# Substitutions in a minibinder against human PLEKHJ1

The target was human pleckstrin homology domain-containing family J member 1 (PLEKHJ1).

Target sequence: MRYNEKELQALSRQPAEMAAELGMRGPKKGSVLKRRLVKLVVNFLFYFRTDEAEPVGALLLERCRVVREEPGTFSISFIEDPERKYHFECSSEEQCQEWMEALRRASYEFMRRSLIFYRNEIRKVTGKDPLEQFGISEEARFQLSGLQA

Starting binder, 80 residues: SERMRILREFYVLFGQIIAFNDEGVNNQSRRAFKKAYRVIREAERLAAKIGAKELAAPLKFARYSAKARIKYMDPGGDNQ

Predicted structure:
Amino acid sequence: MRYNEKELQALSRQPAEMAAELGMRGPKKGSVLKRRLVKLVVNFLFYFRTDEAEPVGALLLERCRVVREEPGTFSISFIEDPERKYHFECSSEEQCQEWMEALRRASYEFMRRSLIFYRNEIRKVTGKDPLEQFGISEEARFQLSGLQA
Amino acid sequence: SERMRILREFYVLFGQIIAFNDEGVNNQSRRAFKKAYRVIREAERLAAKIGAKELAAPLKFARYSAKARIKYMDPGGDNQ
């Protein structure tokens, strides 16, 4: 990735959408599970040594897959570099599901689908019968509220 | 009508955001993300003007995503 380290360090200090200590293992053969403070900021996943303020690294959640591996464990892999796969161990299945949901919603792919969804809802209103326009408006608001939750 | 004009404007803005973000990702183009950022800010201003509160969160996410790409991509990453 071609990103500026100083600006990533500054971003890592921004308020997190989600943060927890997780077990984390990198993609290299023989890598071991280490305790990391894992912090989700917008579409970046930062990871830190538990006693340090500077991040060890960051993952951009773009062209990636978040997959359940085992109960309480998930992985993040990257389409353009399949061997770049990171494993995360949570303290519970519930925490694992919470993290997977958050990471998927933070991805570029989710943002793109959301914009397409909103665009389609607008098209339904602007390209349809005026009577349906009233009813569809309320339905679209309900669906948008569900997406924001 | 005024309502329909505003809705059609959002339709165009969202299409542009999608297109510029896709170009940015596919071509690793910092310039394309800068274009997306400007369009997202325009969409945010329009949403605020008409009180479309349901759009605030998704547009904020889109803005931060584009800003992160602009700020954290090396200028040499604008190739192609």
């Amino acid at each position: 990735m071609r990103y500026n380290e100083k600006e990533l360090q500054a971003l890592s200090r921004q308020p997190a959408e989600m943060a927890a200590e997780l077990g984390m293992r990198g993609p290299k053969k023989g890598s071991v599970l280490k305790r990391r403070l894992v912090k989700l900021v917008v579409n970046f996943l930062f990871y830190f040594r538990t006693d340090e303020a500077e991040p060890v690294g960051a993952l951009l959640l773009e062209r990636c897959r978040v997959v359940r591996e085992e109960p309480g464990t998930f992985s993040i892999s990257f389409i353009e570099d399949p061997e770049r796969k990171y494993h995360f161990e949570c303290s519970s299945e519930e925490q694992c599901q919470e993290w997977m949901e958050a990471l998927r919603r933070a991805s570029y792919e989710f943002m793109r689908r959301s914009l397409i969804f909103y665009r389609n809802e607008i098209r339904k209103v602007t390209g349809k019968d005026p009577l349906e326009q009233f009813g569809i408006s309320e339905e679209a608001r309900f669906q948008l509220s569900g997406l924001q939750a | 009508s005024e309502r329909m004009r505003i809705l059609r404007e959002f339709y165009v803005l969202f299409g542009q955001i999608i297109a510029f973000n896709d170009e940015g990702v596919n071509n690793q183009s910092r310039r394309a993300f800068k274009k997306a950022y400007r369009v997202i800010r325009e969409a945010e201003r329009l949403a605020a003007k008409i009180g479309a509160k349901e759009l605030a969160a998704p547009l904020k996410f889109a803005r931060y995503s584009a800003k992160a790409r602009i700020k954290y991509m090396d200028p040499g990453g604008d190739n192609q």

The site had two parts. Binder helix 1 lay along a helical stretch of the target from Y108 to T126, while helix 3 reached a patch around target E7, L8, V42 and F44.

All structures and effects described here were predicted, and none was measured. Each mutant was built from and compared with the incumbent, the best design up to that point, and its substitutions were carried forward only if it took that place.

## 1. F61K and Y72Q

Together, F61K and Y72Q were predicted to be neutral. Binder position 61 exchanged packing against target V42 for a hydrogen bond to the target R105 backbone. Binder Q72 lost the tyrosine's hold on target E7 but kept L8 and F44, adding Y3 and a backbone hydrogen bond with N4. Gains and losses may have cancelled.

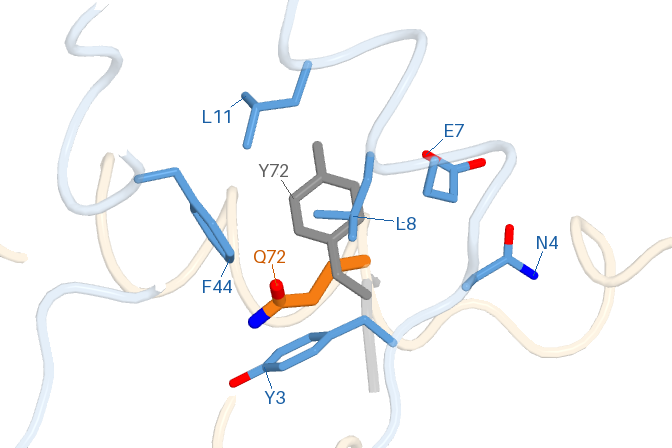
Y72Q near target Y3, N4, E7, L8 and F44, with the old side chain gray, the new one orange and target residues blue. In every panel, a dashed line is a polar contact in that particular model; only those that persist from model to model count as bonds in the text.

## 2. F10L and I18M

The F10L/I18M mutant underperformed in silico. In the incumbent, F10 had grazed target I122, and I18 had rested against target L115 and I116. The mutant could not be placed reliably on the target, so there were no new contacts to explain the decline.

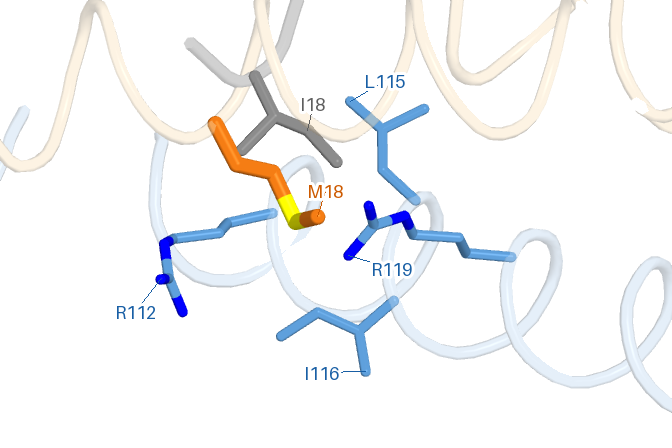
I18M with target R112, L115, I116 and R119.

## 3. N21L and K71M

With N21L and K71M, the binder was far superior by the score and became the incumbent. Binder L21 stayed against target Y108, while M71 kept target E7 and added a backbone hydrogen bond to N4. The binder also shifted, bringing its F14, L55 and S65 against target L115, Y118 and M111, respectively. Both new side chains were nonpolar and plausibly easier to bury, but neither was tested alone.

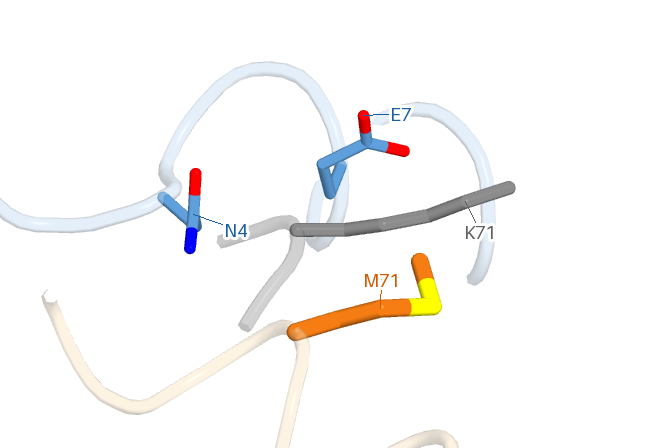
K71M beside target N4 and E7.

## 4. Y11G and G15S

Combining Y11G with G15S made no appreciable difference in silico. Glycine gave up the tyrosine's packing and hydrogen bonds with target R119 and R123. In the altered pose, binder S15 hydrogen-bonded to target R123, perhaps compensating for the missing ring.

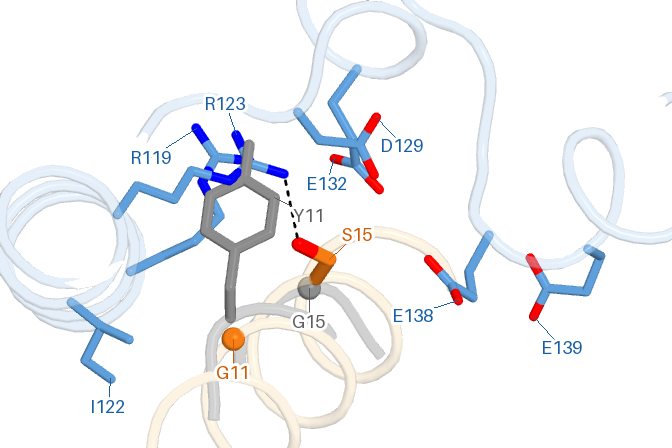
Y11G and G15S with target R119, I122, R123, E138 and E139.

## 5. G15S and Y72V

G15S paired with Y72V outperformed the incumbent by a wide margin in silico, and both were kept. Binder S15, like the glycine, only brushed target R119. Binder V72 retained target L8 and F44, added Y3 and L11, and formed a backbone-to-backbone hydrogen bond with N4. A compact, branched side chain may have fitted this hydrophobic patch better than tyrosine, although its effect was not separated from that of the serine.

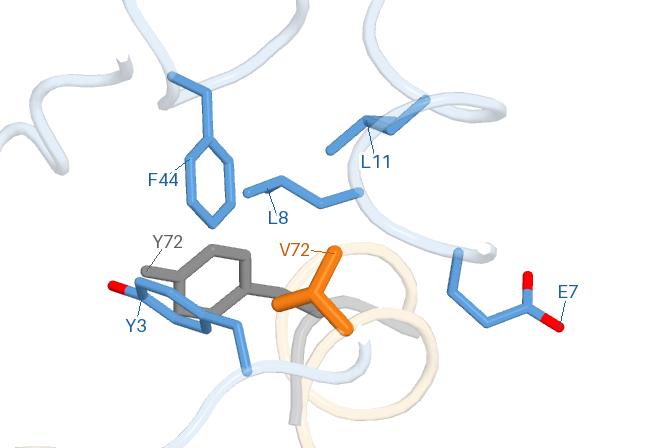
Y72V among target Y3, L8, L11 and F44, with the old binder overlaid on the new pose.

## 6. L55Y and G77W

The score did not distinguish L55Y/G77W from the incumbent. Binder Y55 kept the leucine's contact with target Y118 and extended to I122, while loop position 77 found no stable partner as either glycine or tryptophan. Losses elsewhere, including binder L21 against target M111, may have offset the added packing.

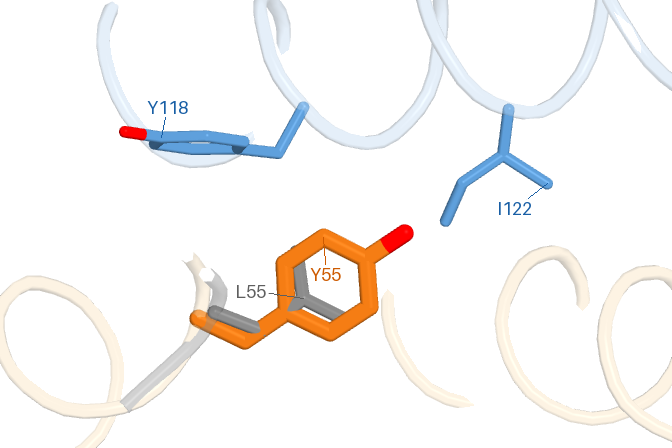
L55Y next to target Y118 and I122.

## 7. Y11E and F61K

Y11E with F61K was neutral in the prediction. Binder E11 left target R119 but formed a salt bridge with R123 and a hydrogen bond to T126. Binder K61 bonded to the target R105 backbone, replacing the phenyl ring's packing against V42, A106 and M111. The polar interactions apparently made up for the lost packing without exceeding it.

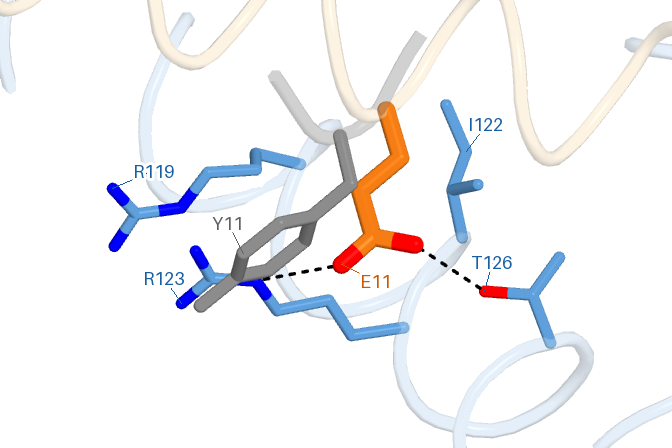
Y11E with target R119, I122, R123 and T126.

## 8. D74S

On its own, D74S left the score essentially unchanged. The loop aspartate had only skimmed target R2 and N4, whereas serine hydrogen-bonded to N4 through both backbone and side chain. Nearby binder M71 lost target E7 and A10, possibly cancelling the gain.

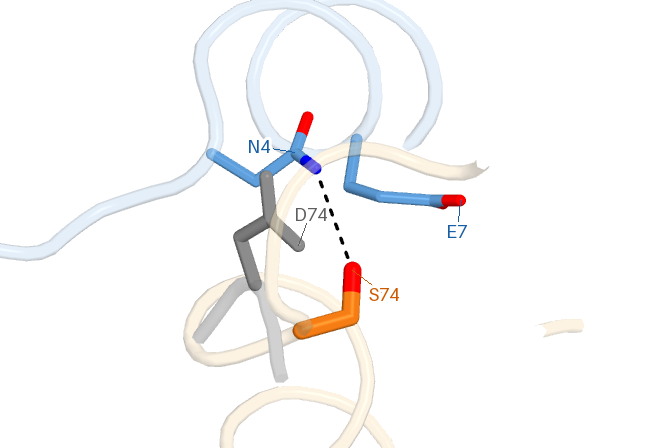
D74S near target N4 and E7.

## 9. G51S and K53S

Introducing G51S and K53S had no clear predicted effect. These binder positions, in a loop and at the start of helix 3, had no persistent contact with the target before or after, which probably explained their tolerance of serine.

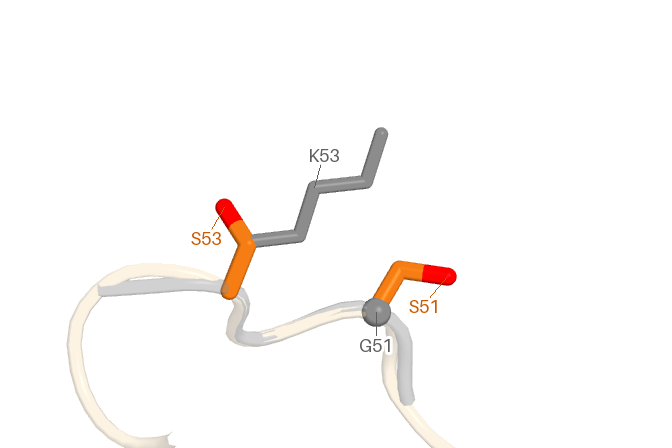
G51S and K53S, with the old binder overlaid on the new pose and no target residue close enough to draw.

## 10. L7Y and A68Y

The L7Y/A68Y mutant roughly matched the incumbent in silico. Binder L7 had touched target T126, and tyrosine also reached I122, V125, Q143 and L147. Binder Y68 added target V42 to the alanine's contacts with L11 and F44. Both rings were accommodated, but the broader contact brought no computed advantage.

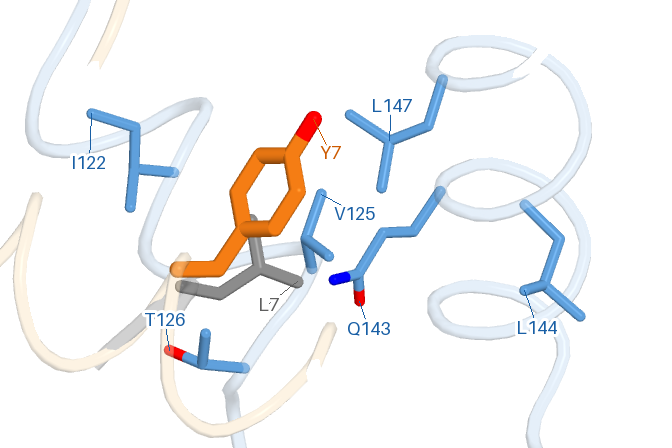
L7Y among target I122, V125, T126, Q143 and L147.

## 11. S65W

S65W was predicted to be neutral. Where serine had rested against target M111, tryptophan also covered N43, E62 and Y108 and hydrogen-bonded to the A106 backbone. Its helix 3 neighbors Y64 and A68 lost target V42 and F44, respectively, suggesting that the indole gained contacts at their expense.

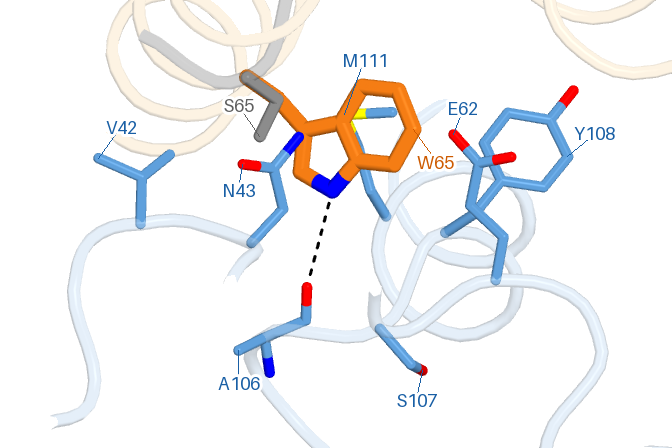
S65W with target N43, E62, A106, Y108 and M111.

## 12. Y64E

Y64E was slightly superior by the score and was carried forward. Glutamate lay against target V42, as tyrosine had, so an aromatic ring seemed unnecessary there. Binder F61 gained packing against target N43, and binder S65 regained a hydrogen bond to it. These adjustments may have helped, but the contact at position 64 itself did not explain the small gain.

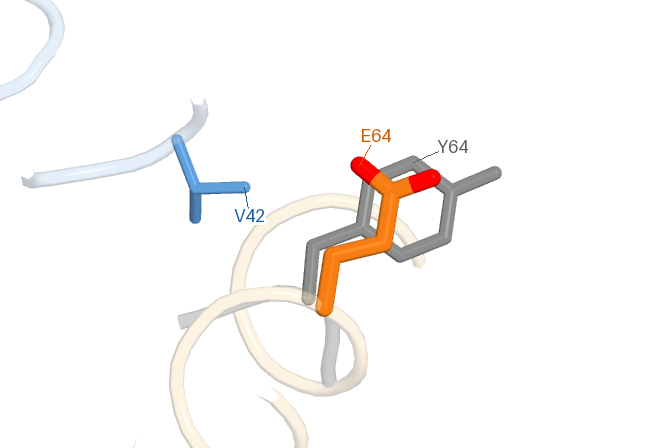
Y64E beside target V42.

## 13. R8H and I18M

The combination of R8H and I18M was predicted to be deleterious. Binder position 8 moved from target T126 to P130 and hydrogen-bonded to D129. Binder M18 kept the isoleucine's partners, target L115, I116 and R119, while binder F61 and S65 lost target N43. Both mutants containing I18M underperformed, hinting that the less flexible, branched isoleucine suited this surface better, though each carried a second substitution.

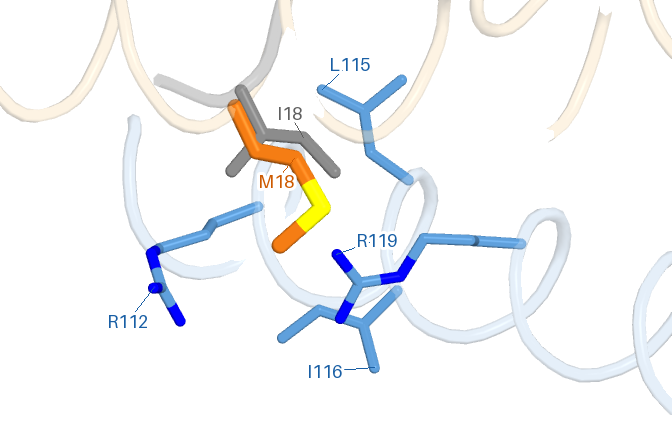
I18M alongside target R112, L115, I116 and R119.

## 14. A62Y

A62Y was far inferior by the score. Alanine had sat against target M111 and L115, whereas tyrosine contacted Y108, F110 and M111 and hydrogen-bonded to the backbone of S107 and F110. The pose changed, and binder M4, Y11 and F14 lost target T126, R123 and L115, respectively. The ring was probably too large for this close approach, displacing helix 1 as the binder made room.

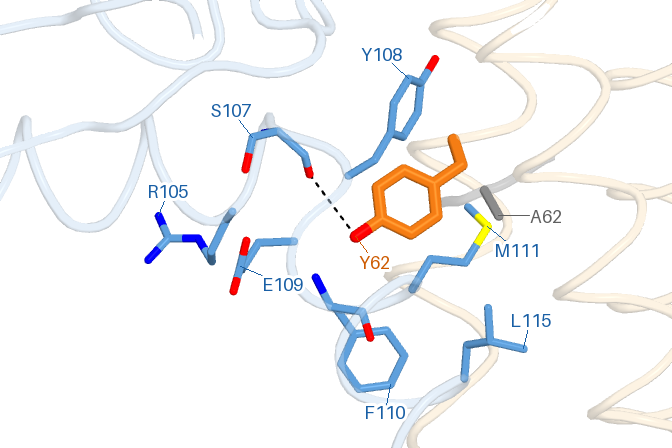
A62Y among target S107, Y108, F110, M111 and L115.

## 15. Q28D and E54K

Q28D plus E54K performed on a par with the incumbent in silico. Binder loop position 28 went from glancing contact with target Y3 and E62 to packing against M1. Binder position 54 only grazed target Y118 with either charge, suggesting that it was too peripheral for the reversal to matter.

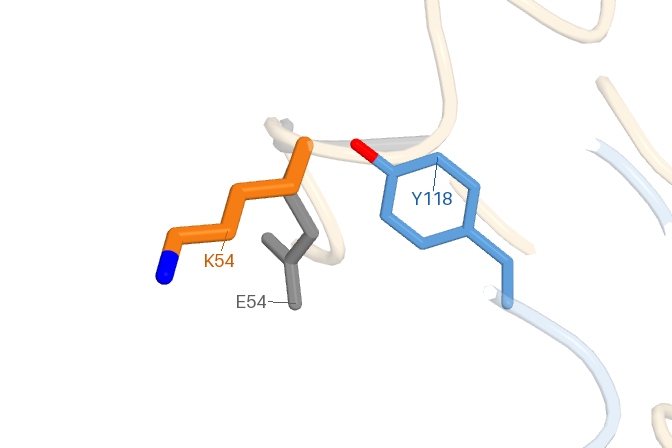
E54K near target Y118, with the old binder overlaid on the new pose.

## 16. G51L and L55Y

Neither benefit nor harm was predicted for G51L with L55Y. Binder L51 lost the glycine's faint contact with target L147, and binder Y55 again spanned target Y118 and I122. As in mutant 6, that extension came with losses elsewhere, here the contacts of binder F61 and S65 with target N43.

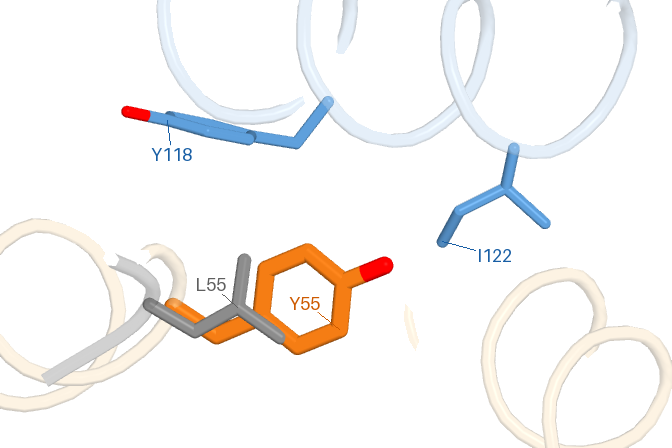
L55Y beside target Y118 and I122.

## 17. M4K

The M4K substitution was neutral by the score. Methionine had lain against target V125 and T126, and lysine turned instead to F134, G135 and I136. This end of helix 1 appeared able to exchange one surface for another at little cost.

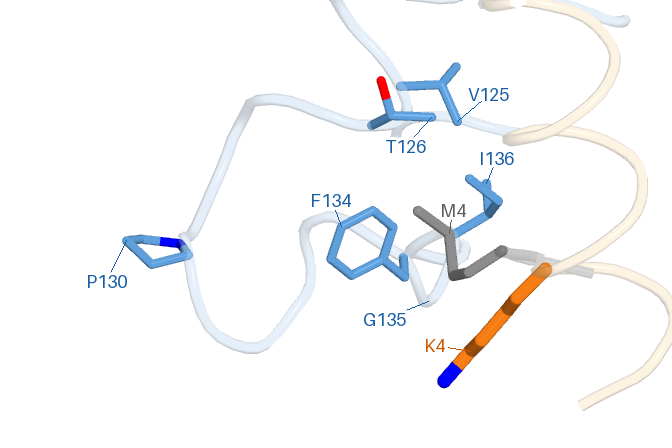
M4K with target V125, T126, F134, G135 and I136.

## 18. S65F

S65F underperformed the incumbent in silico. Phenylalanine kept target M111 and added packing against V42, N43, S107 and Y108, but the serine's hydrogen bond to N43 disappeared, and binder F61 lost target V42. Bulk alone was an unlikely cause, since tryptophan had been neutral in the preceding incumbent. Serine and tryptophan can both hydrogen-bond through their side chains, which may have mattered at this partly polar spot.

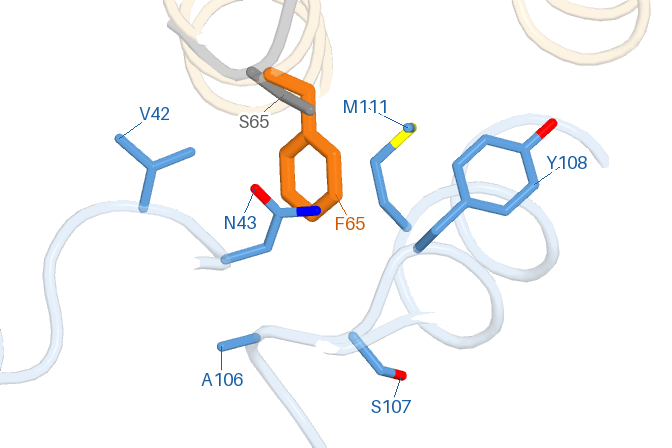
S65F among target V42, N43, S107, Y108 and M111.

## The resulting design and the target's preferences

Mutant 12 was the best overall, carrying G15S, N21L, Y64E, K71M and Y72V. It was far superior to the start by the score, and its interface was predicted with confidence.

Final binder: SERMRILREFYVLFSQIIAFLDEGVNNQSRRAFKKAYRVIREAERLAAKIGAKELAAPLKFARESAKARIMVMDPGGDNQ

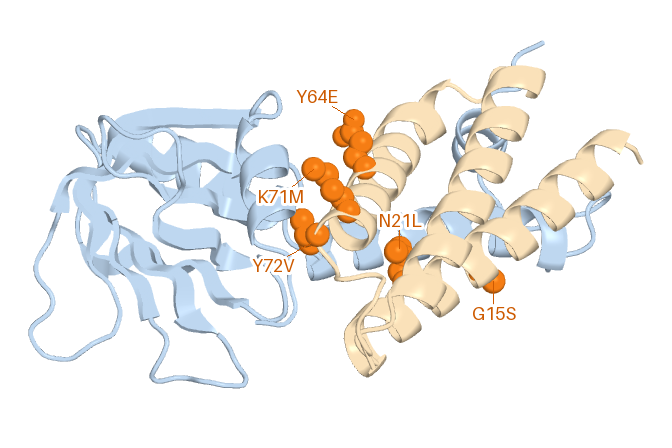
The final complex, with the target pale blue, the binder pale orange and side chains that differ from the start shown as orange spheres.

On helix 1, the predictions favored a hydrophobic face, with binder F14 and I18 covering the target surface from L115 to I122. Beside it, binder D22 formed a salt bridge with target R112 and hydrogen bonds to Y108. On helix 3, binder F61 and A62 met target M111, binder R69 paired with target E62, and binder M71 and V72 covered the target's N-terminal patch around E7, L8 and L11. The roles of binder F14, D22 and R69 rested on modelled contacts alone, as they were never varied.

The large predicted gains came from paired substitutions that placed nonpolar side chains at binder positions 21 and 71, and valine at 72 alongside serine at 15. The predictions also favored a small residue at 62, a hydrogen-bonding one at 65, glutamate slightly over tyrosine at 64 and, less certainly, isoleucine at 18. They argued against tyrosine at 62 and phenylalanine at 65, and gave no reward for enlarging peripheral side chains simply to touch more of the target.